The target is 3-hydroxyacyl-CoA dehydrogenase from the roundworm Ascaris lumbricoides, possibly a single domain of the enzyme. Its site is a largely hydrophobic surface of helices and loops, edged with charged residues.

Target sequence: MISAEDTPGFIVNRLLVPYIFEALRMAERGDASMKDIDTAMKLGAGYPMGPFELADYVGLDTTKFIQDGWHEAFPDEALFKPSELLNKLVAEGKYGRKTGQGFYEY

The starting design was an 80-residue helical minibinder: EDLIFEFVEVAKASGNEKDVLKALKEIEKEATEKQKKIIKKIKKEVRKFFKKVKKNPKSLELFPQFLFYLVTLLVWHIKA

The two are predicted to dock like this:
């Protein structure tokens, strides 16, 4: 059986993907706009892209696949709860930059 | 234009070692010497991943996680 812990970059993904989903939860609650969250992370933490920009760049389908895998493995962990906003966009075929639409329009 | 984004598209579409390494080579052609050192390390990680896939084909199920990681490396070290 293959563990995600044996994959190069496990630590990065384990911290960065849930961080993207926390940003999603903030937007879903109306705590801040997606644009404001991206700006805050770029200015406040020096990220080259904010979480919504990065997800659109990599692909919402890829980002969803990773989170769904963790949710399947740990269904009771709130950290890995799927995002309704993300799921809707993916179901609509809006995967990010590649498709011209994701969280943002391109 | 955006070679890193082209890498993302190629890697997602093919998911094989040869195409991934070829796409990294294209980025390397336009890279500074400092960036080339990083790309060489990334290529080694790609070879290691696909070596694991040869030993255990189910490891390919982890390619999306691996791809996400590669993109973060390129974004933070090459694009930034």
């Amino acid at each position: 059986m293959i563990s995600a812990e044996d994959t190069p970059g496990f630590i990065v993904n384990r911290l960065l993907v849930p961080y993207i989903f926390e940003a999603l939860r903030m937007a879903e609650r109306g705590d801040a706009s997606m644009k404001d969250i991206d700006t805050a992370m770029k200015l406040g933490a020096g990220y080259p892209m904010g979480p919504f920009e990065l997800a659109d760049y990599v692909g919402l389908d890829t980002t969803k696949f990773i989170q769904d895998g963790w949710h399947e493995a740990f269904p009771d962990e709130a950290l890995f709860k799927p995002s309704e906003l993300l799921n809707k966009l993916v179901a609509e075929g809006k995967y990010g930059r590649k498709t011209g639409q994701g969280f943002y329009e391109y | 234009e955006d070679l890193i984004f082209e890498f993302v598209e190629v890697a997602k579409a093919s998911g094989n070692e040869k195409d991934v390494l070829k796409a990294l080579k294209e980025i390397e052609k336009e890279a500074t010497e400092k960036q080339k050192k990083i790309i060489k390390k990334i290529k080694k990680e790609v070879r290691k991943f696909f070596k694991k896939v040869k030993k255990n084909p189910k490891s390919l199920e982890l390619f999306p996680q691996f791809l996400f990681y590669l993109v973060t490396l390129l974004v933070w070290h090459i694009k930034a």

Binder helix 4 covered target Leu16, Val58 and their neighbours, while helix 1 lay against target Tyr57 and Lys98. All structures and binding effects described here were computed, not measured. Each mutant was made from the template, meaning the best design so far, and compared with it.

The first mutant combined Glu9→Leu in helix 1 with Ser59→Ala in helix 4, where the old residues only grazed target Lys98 and Ile2, respectively. It was superior by the score and became the template. Ala59 remained marginal, but Leu9 packed against target Lys98, suggesting a benefit from covering that lysine's hydrocarbon stem.

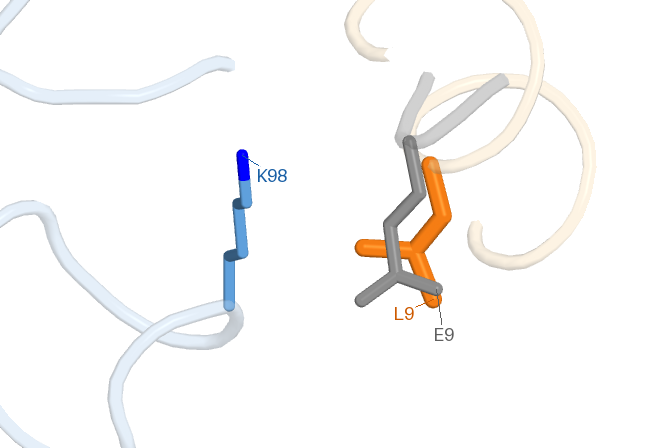
Glu9→Leu beside target Lys98, with the old side chain gray, the new one orange and the target blue. Here and below, any dashes link polar atoms that lie close in one sampled model; some don't hold up in repeat predictions, and the text doesn't count them.

Asp2→Pro, Asn56→Arg and Gln65→Ser came next. Loop residue Asp2 hydrogen-bonded to target Tyr57 and paired with Arg97, Asn56 brushed target Ile2, and Gln65 met target Asn13 and Ile66. The predicted loss was large. Only the backbone hydrogen bond from position 65 to target Asn13 survived among these contacts, so lost polar bonds and packing may both have mattered.

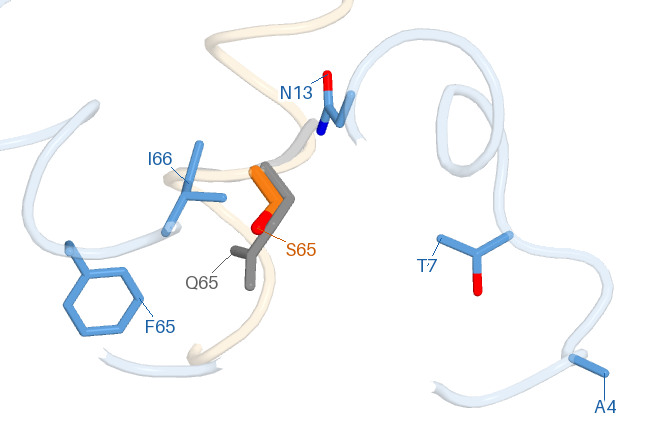
Gln65→Ser among target Asn13, Phe65 and Ile66.

In helix 4, Val71→Ala and Lys79→Ile replaced residues that shared target Tyr57 and touched Val58 and Met49, respectively. Together they were predicted to be very damaging. Both new side chains scarcely reached the target, probably because they were shorter.

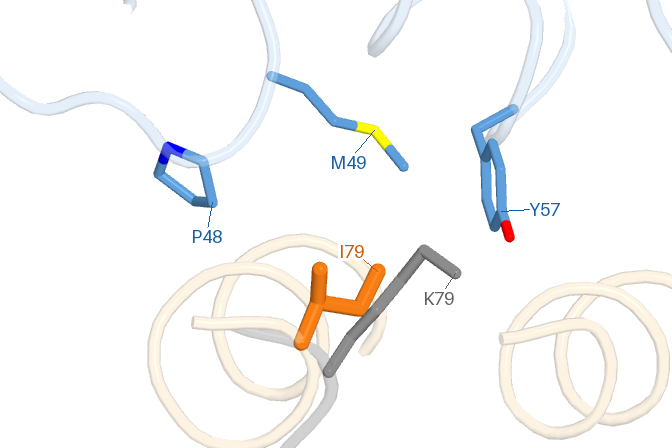
Lys79→Ile near target Pro48, Met49 and Tyr57.

Glu45→Arg altered a helix 3 residue skimming target Pro8, and Pro64→Ser a helix 4 residue resting on target Phe65. This mutant was far inferior by the score. It could not be placed reliably on the target, leaving no contacts to explain the result.

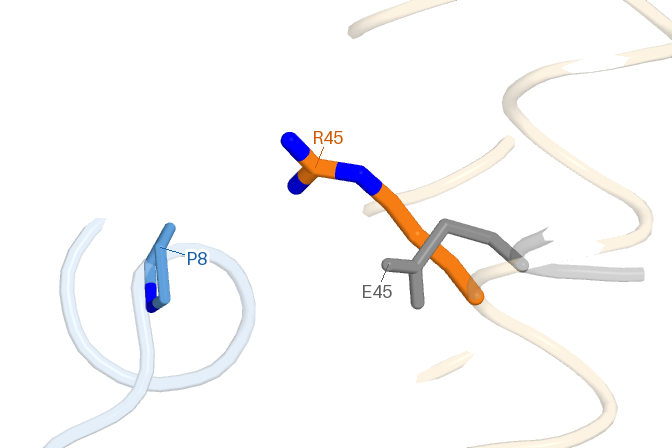
Glu45→Arg beside target Pro8.

Leu9→Met was paired with Tyr69→Val. Leu9 covered target Lys98, while Tyr69 in helix 4 spanned target Pro8, Gly9 and Val12. A predicted loss followed. Met9 had no stable partner and Val69 missed target Pro8; with neighbouring contacts also gone, the hold on that target loop seemed looser.

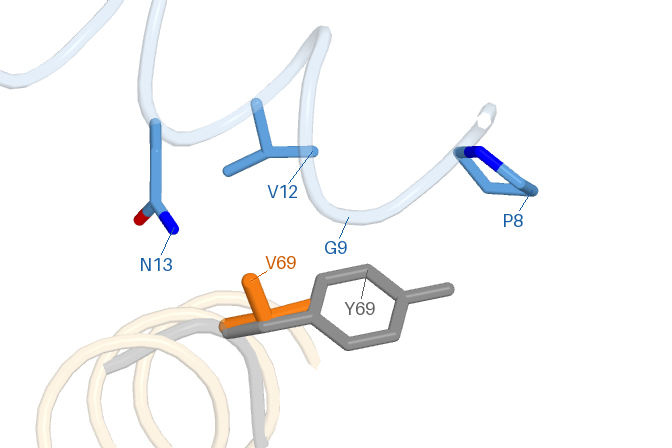
Tyr69→Val with target Pro8, Gly9 and Val12.

Ile4→Val and Glu45→Asp shortened side chains lying on target Tyr57 and just reaching target Pro8, respectively. The pair was predicted to be harmless but offered no gain and was not kept. Val4 held its contact and Asp45 settled against target Pro8, so the extra length appeared dispensable.

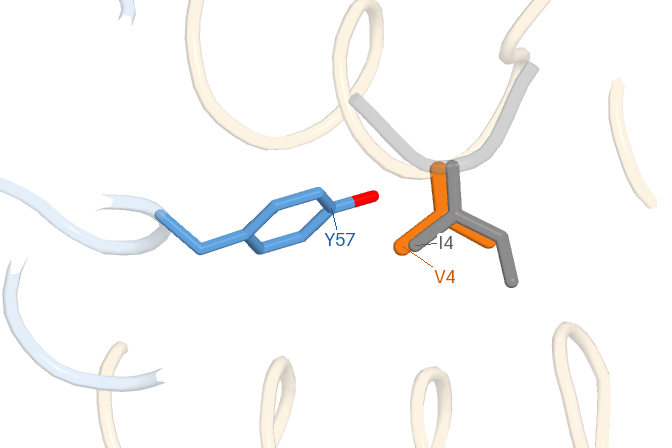
Ile4→Val beside target Tyr57.

Another mutant carried Phe5→Trp, Phe49→Met and Glu61→Arg. Phe5 in helix 1 packed against target Tyr57, Arg97 and Lys98, while the other two lightly touched target Pro8 and Phe65, respectively. The combination was predicted to be harmful. Trp5 kept the same partners, but Met49 had none and Leu9 left target Lys98, perhaps displaced by the larger ring.

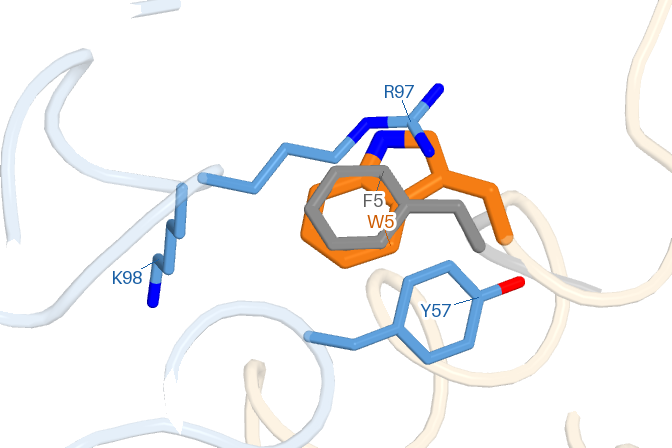
Phe5→Trp among target Tyr57, Arg97 and Lys98.

Asp2→Gly, Phe68→Leu and Val75→Ile were tried together. Asp2 bonded to target Tyr57 and Arg97, Phe68 in helix 4 filled a hollow including target Leu16, Val17, Ile20, Val58 and Ile66, and Val75 met target Pro48, Met49 and Tyr57. By the score, the mutant was inferior. Ile75 retained its partners, but Gly2 lost them and Leu68 reached only target Leu16 and Ile66, probably underfilling the hollow.

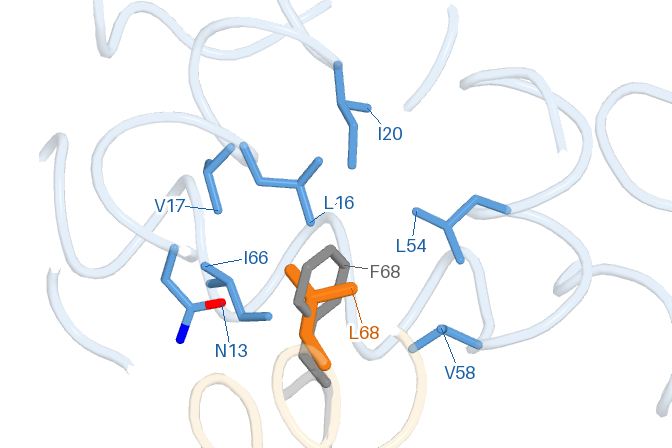
Phe68→Leu amid target Leu16, Val17, Ile20, Val58 and Ile66.

Val8→Ile and Lys12→Arg both lay in helix 1. Val8 touched target Tyr57, while Lys12 formed a salt bridge with target Asp61 and hydrogen bonds to target Thr62 and the Val58 backbone. The result was a predicted loss. Ile8 kept its contact, but Arg12 gave up the backbone bond and approached target Lys98, which may have repelled it.

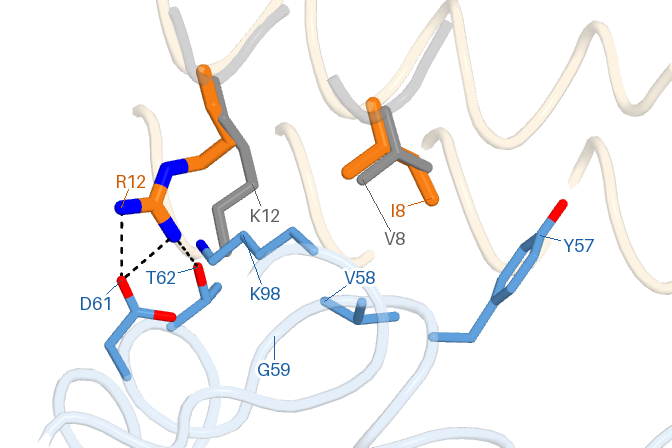
Lys12→Arg and Val8→Ile near target Tyr57, Asp61, Thr62 and Lys98.

Leu9→Arg and Phe68→Trp changed the residues on target Lys98 and in the hydrophobic hollow. They were predicted to be severely damaging. Arg9 made no lasting contact, plausibly through charge repulsion. Trp68 traded target Asn13, Leu16 and Val17 for Leu54 and Thr63, as though too bulky to sit like phenylalanine.

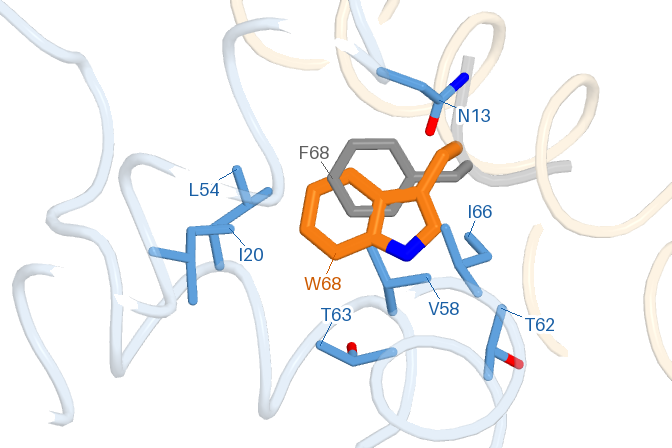
Phe68→Trp amid target Ile20, Leu54, Val58, Thr63 and Ile66.

Asn56→Asp and Leu62→Phe faced the target's N-terminal loop, where Asn56 grazed target Ile2 and Leu62 covered target Ile2, Ser3 and Thr7. The substitutions were predicted to be tolerated, without advantage, and the template stayed. Asp56 packed against target Ile2 and Phe62 added target Ala4, suggesting that this edge had room but little to offer.

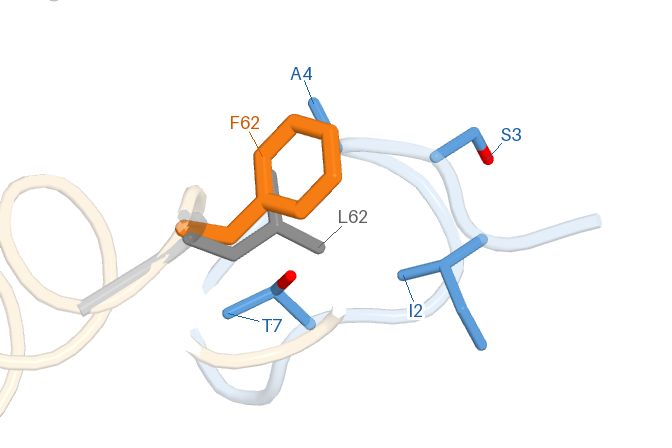
Leu62→Phe along target Ile2, Ser3, Ala4 and Thr7.

Phe5→Trp returned with Pro64→Ile and Lys79→Val. Phe5 lay against target Tyr57, Arg97 and Lys98, Pro64 against target Phe65, and Lys79 against target Met49 and Tyr57. A large predicted loss resulted, and no trustworthy arrangement of the complex emerged. The same had happened with Ser64, hinting that proline's rigidity mattered, although it was never replaced alone.

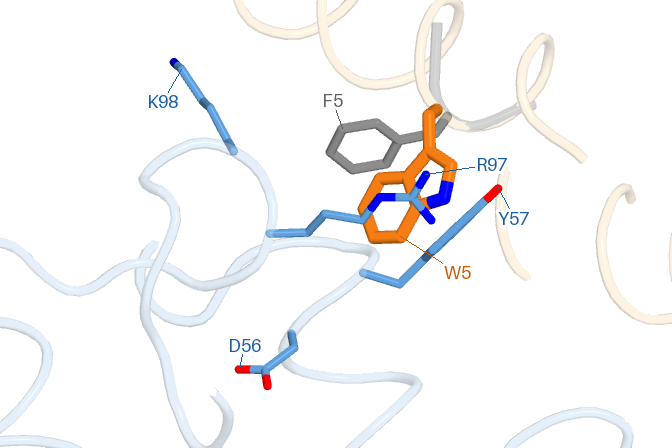
Phe5→Trp, overlaid on the template's pose, with target Tyr57, Arg97 and Lys98.

Val75→Leu and Lys79→Met sat late in helix 4, where both old residues touched target Met49 and Tyr57, and Val75 also target Pro48. This pair was inferior by the score. Leu75 lost target Pro48 and Met79 lost target Tyr57, so shape probably counted for more than hydrophobicity here.

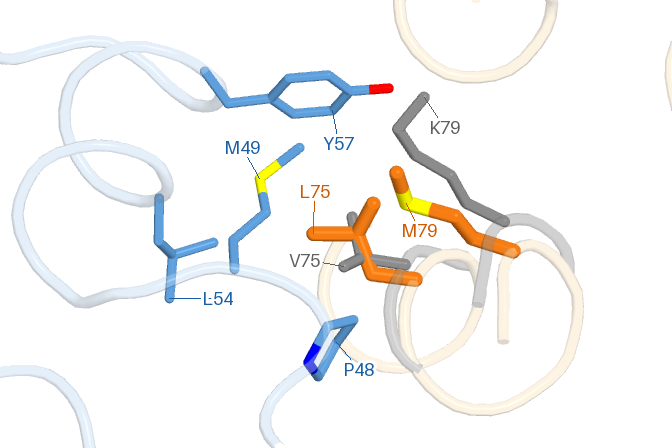
Val75→Leu and Lys79→Met near target Pro48, Met49 and Tyr57.

Phe5→Ile and Tyr69→His exchanged the rings lying by target Tyr57 and across target Pro8, Gly9 and Val12. The mutant was predicted to be strongly harmful. Ile5 lost target Lys98 and the backbone hydrogen bond to Tyr57, His69 missed target Val12, and Asp2 parted from target Arg97. The original rings may have braced the contacts around them.

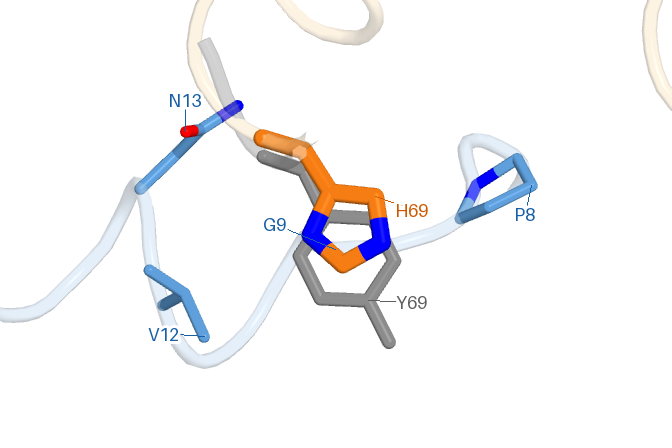
Tyr69→His with target Pro8, Gly9 and Val12.

Ile4→Val reappeared alongside Lys12→Asp and Gln65→Asn. Ile4 touched target Tyr57, Lys12 bonded to target Val58, Asp61 and Thr62, and Gln65 met target Asn13 and Ile66. This brought a predicted gain, and all three substitutions entered the template. Val4 and Asn65 preserved their contacts, while Asp12 formed a salt bridge with target Lys98. That pairing may have outweighed the lost bonds and the like charge of nearby target Asp61, though its contribution was not isolated.

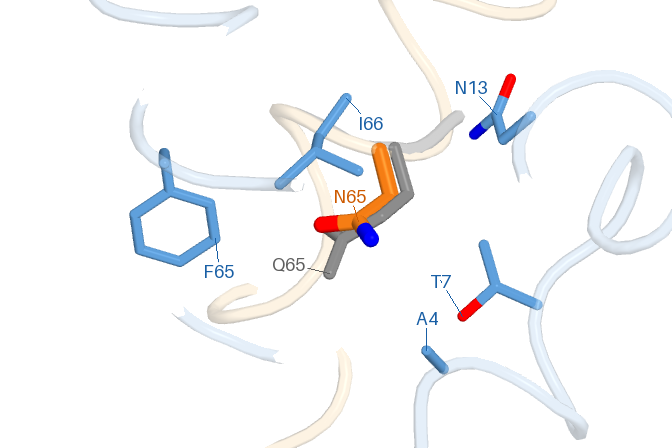
Gln65→Asn among target Asn13, Phe65 and Ile66.

On this template, Lys58→Ile, Ala59→Leu and Phe68→Arg altered helix 4. Lys58 had no regular partner, Ala59 now rested on target Ile2, and Phe68 occupied the hollow. The mutant was far inferior by the score, and its placement was uncertain. Burying a charge among hydrophobic residues is costly, but no dependable contacts confirmed that explanation.

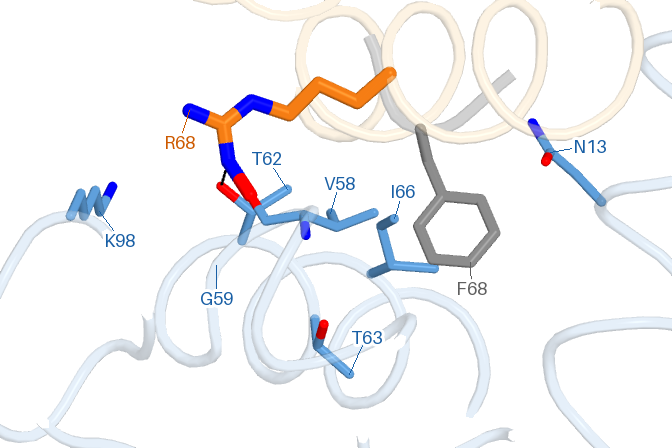
Phe68→Arg with target Asn13, Val58, Thr62 and Ile66.

Ala59→Val and Leu67→Val placed branched side chains where alanine met target Ile2 and leucine skimmed target Thr62. The predicted loss was large. Neither valine held a contact, and Asn56 also left target Ile2. Such modest changes hardly explained the size of the loss; valine's low helix propensity may have contributed.

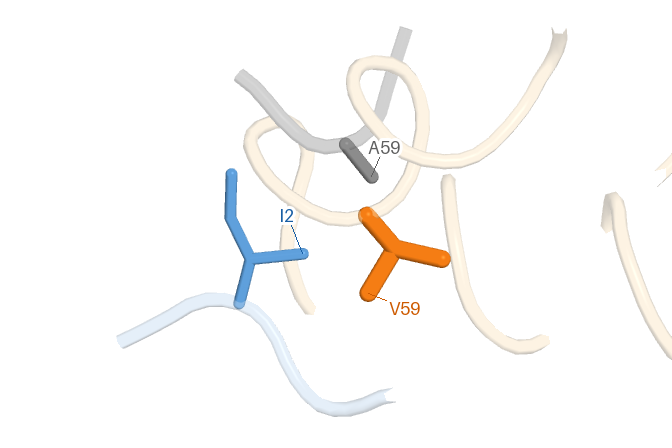
Ala59→Val beside target Ile2.

Phe66→His, Phe68→Tyr and Ala80→Leu replaced residues on target Pro8, in the hollow and on target Pro48, respectively. The set was predicted to be highly damaging. His66 and Leu80 disengaged, while Tyr68 hydrogen-bonded to target Thr63 but left Val17. The new bond apparently could not offset the lost packing.

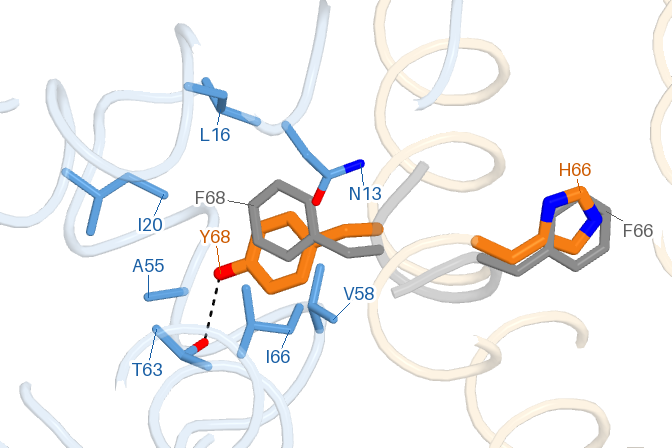
Phe68→Tyr and Phe66→His with target Leu16, Ile20, Val58, Thr63 and Ile66.

The best design carried Ile4→Val, Glu9→Leu, Lys12→Asp, Ser59→Ala and Gln65→Asn, and was far superior to the start by the score, with a confidently predicted interface.

Final sequence: EDLVFEFVLVADASGNEKDVLKALKEIEKEATEKQKKIIKKIKKEVRKFFKKVKKNPKALELFPNFLFYLVTLLVWHIKA

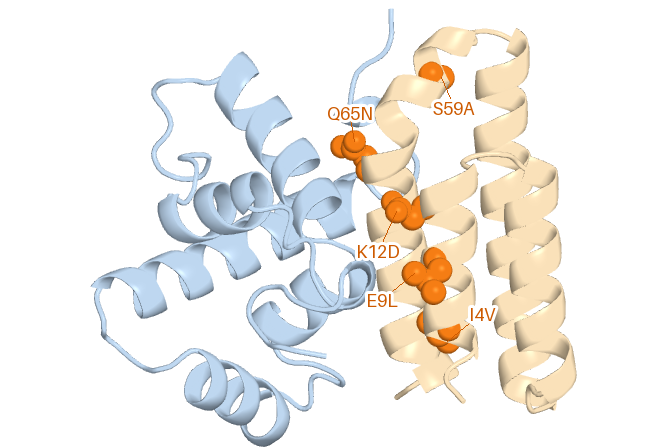
The final complex, with the target pale blue, the binder pale orange and side chains differing from the start as orange spheres.

Overall, the predictions favored a closely fitted helix 4: Phe68 in the hydrophobic hollow, aromatic Phe66 and Tyr69 on target Pro8, and Val71, Val75, Trp76 and long Lys79 across the surface around target Pro48 and Tyr57. Near the binder's N-terminus, they favored Phe5 on target Tyr57, Leu9 on target Lys98, and acidic residues at positions 2 and 12 facing target Arg97 and Lys98. Binder positions 4 and 62 accepted other hydrophobic side chains. Because substitutions always came in groups, the cautions are tentative: avoid resizing Phe5, Phe68 or Tyr69, replacing Pro64, enlarging Ala59, or bringing positive charge near target Lys98.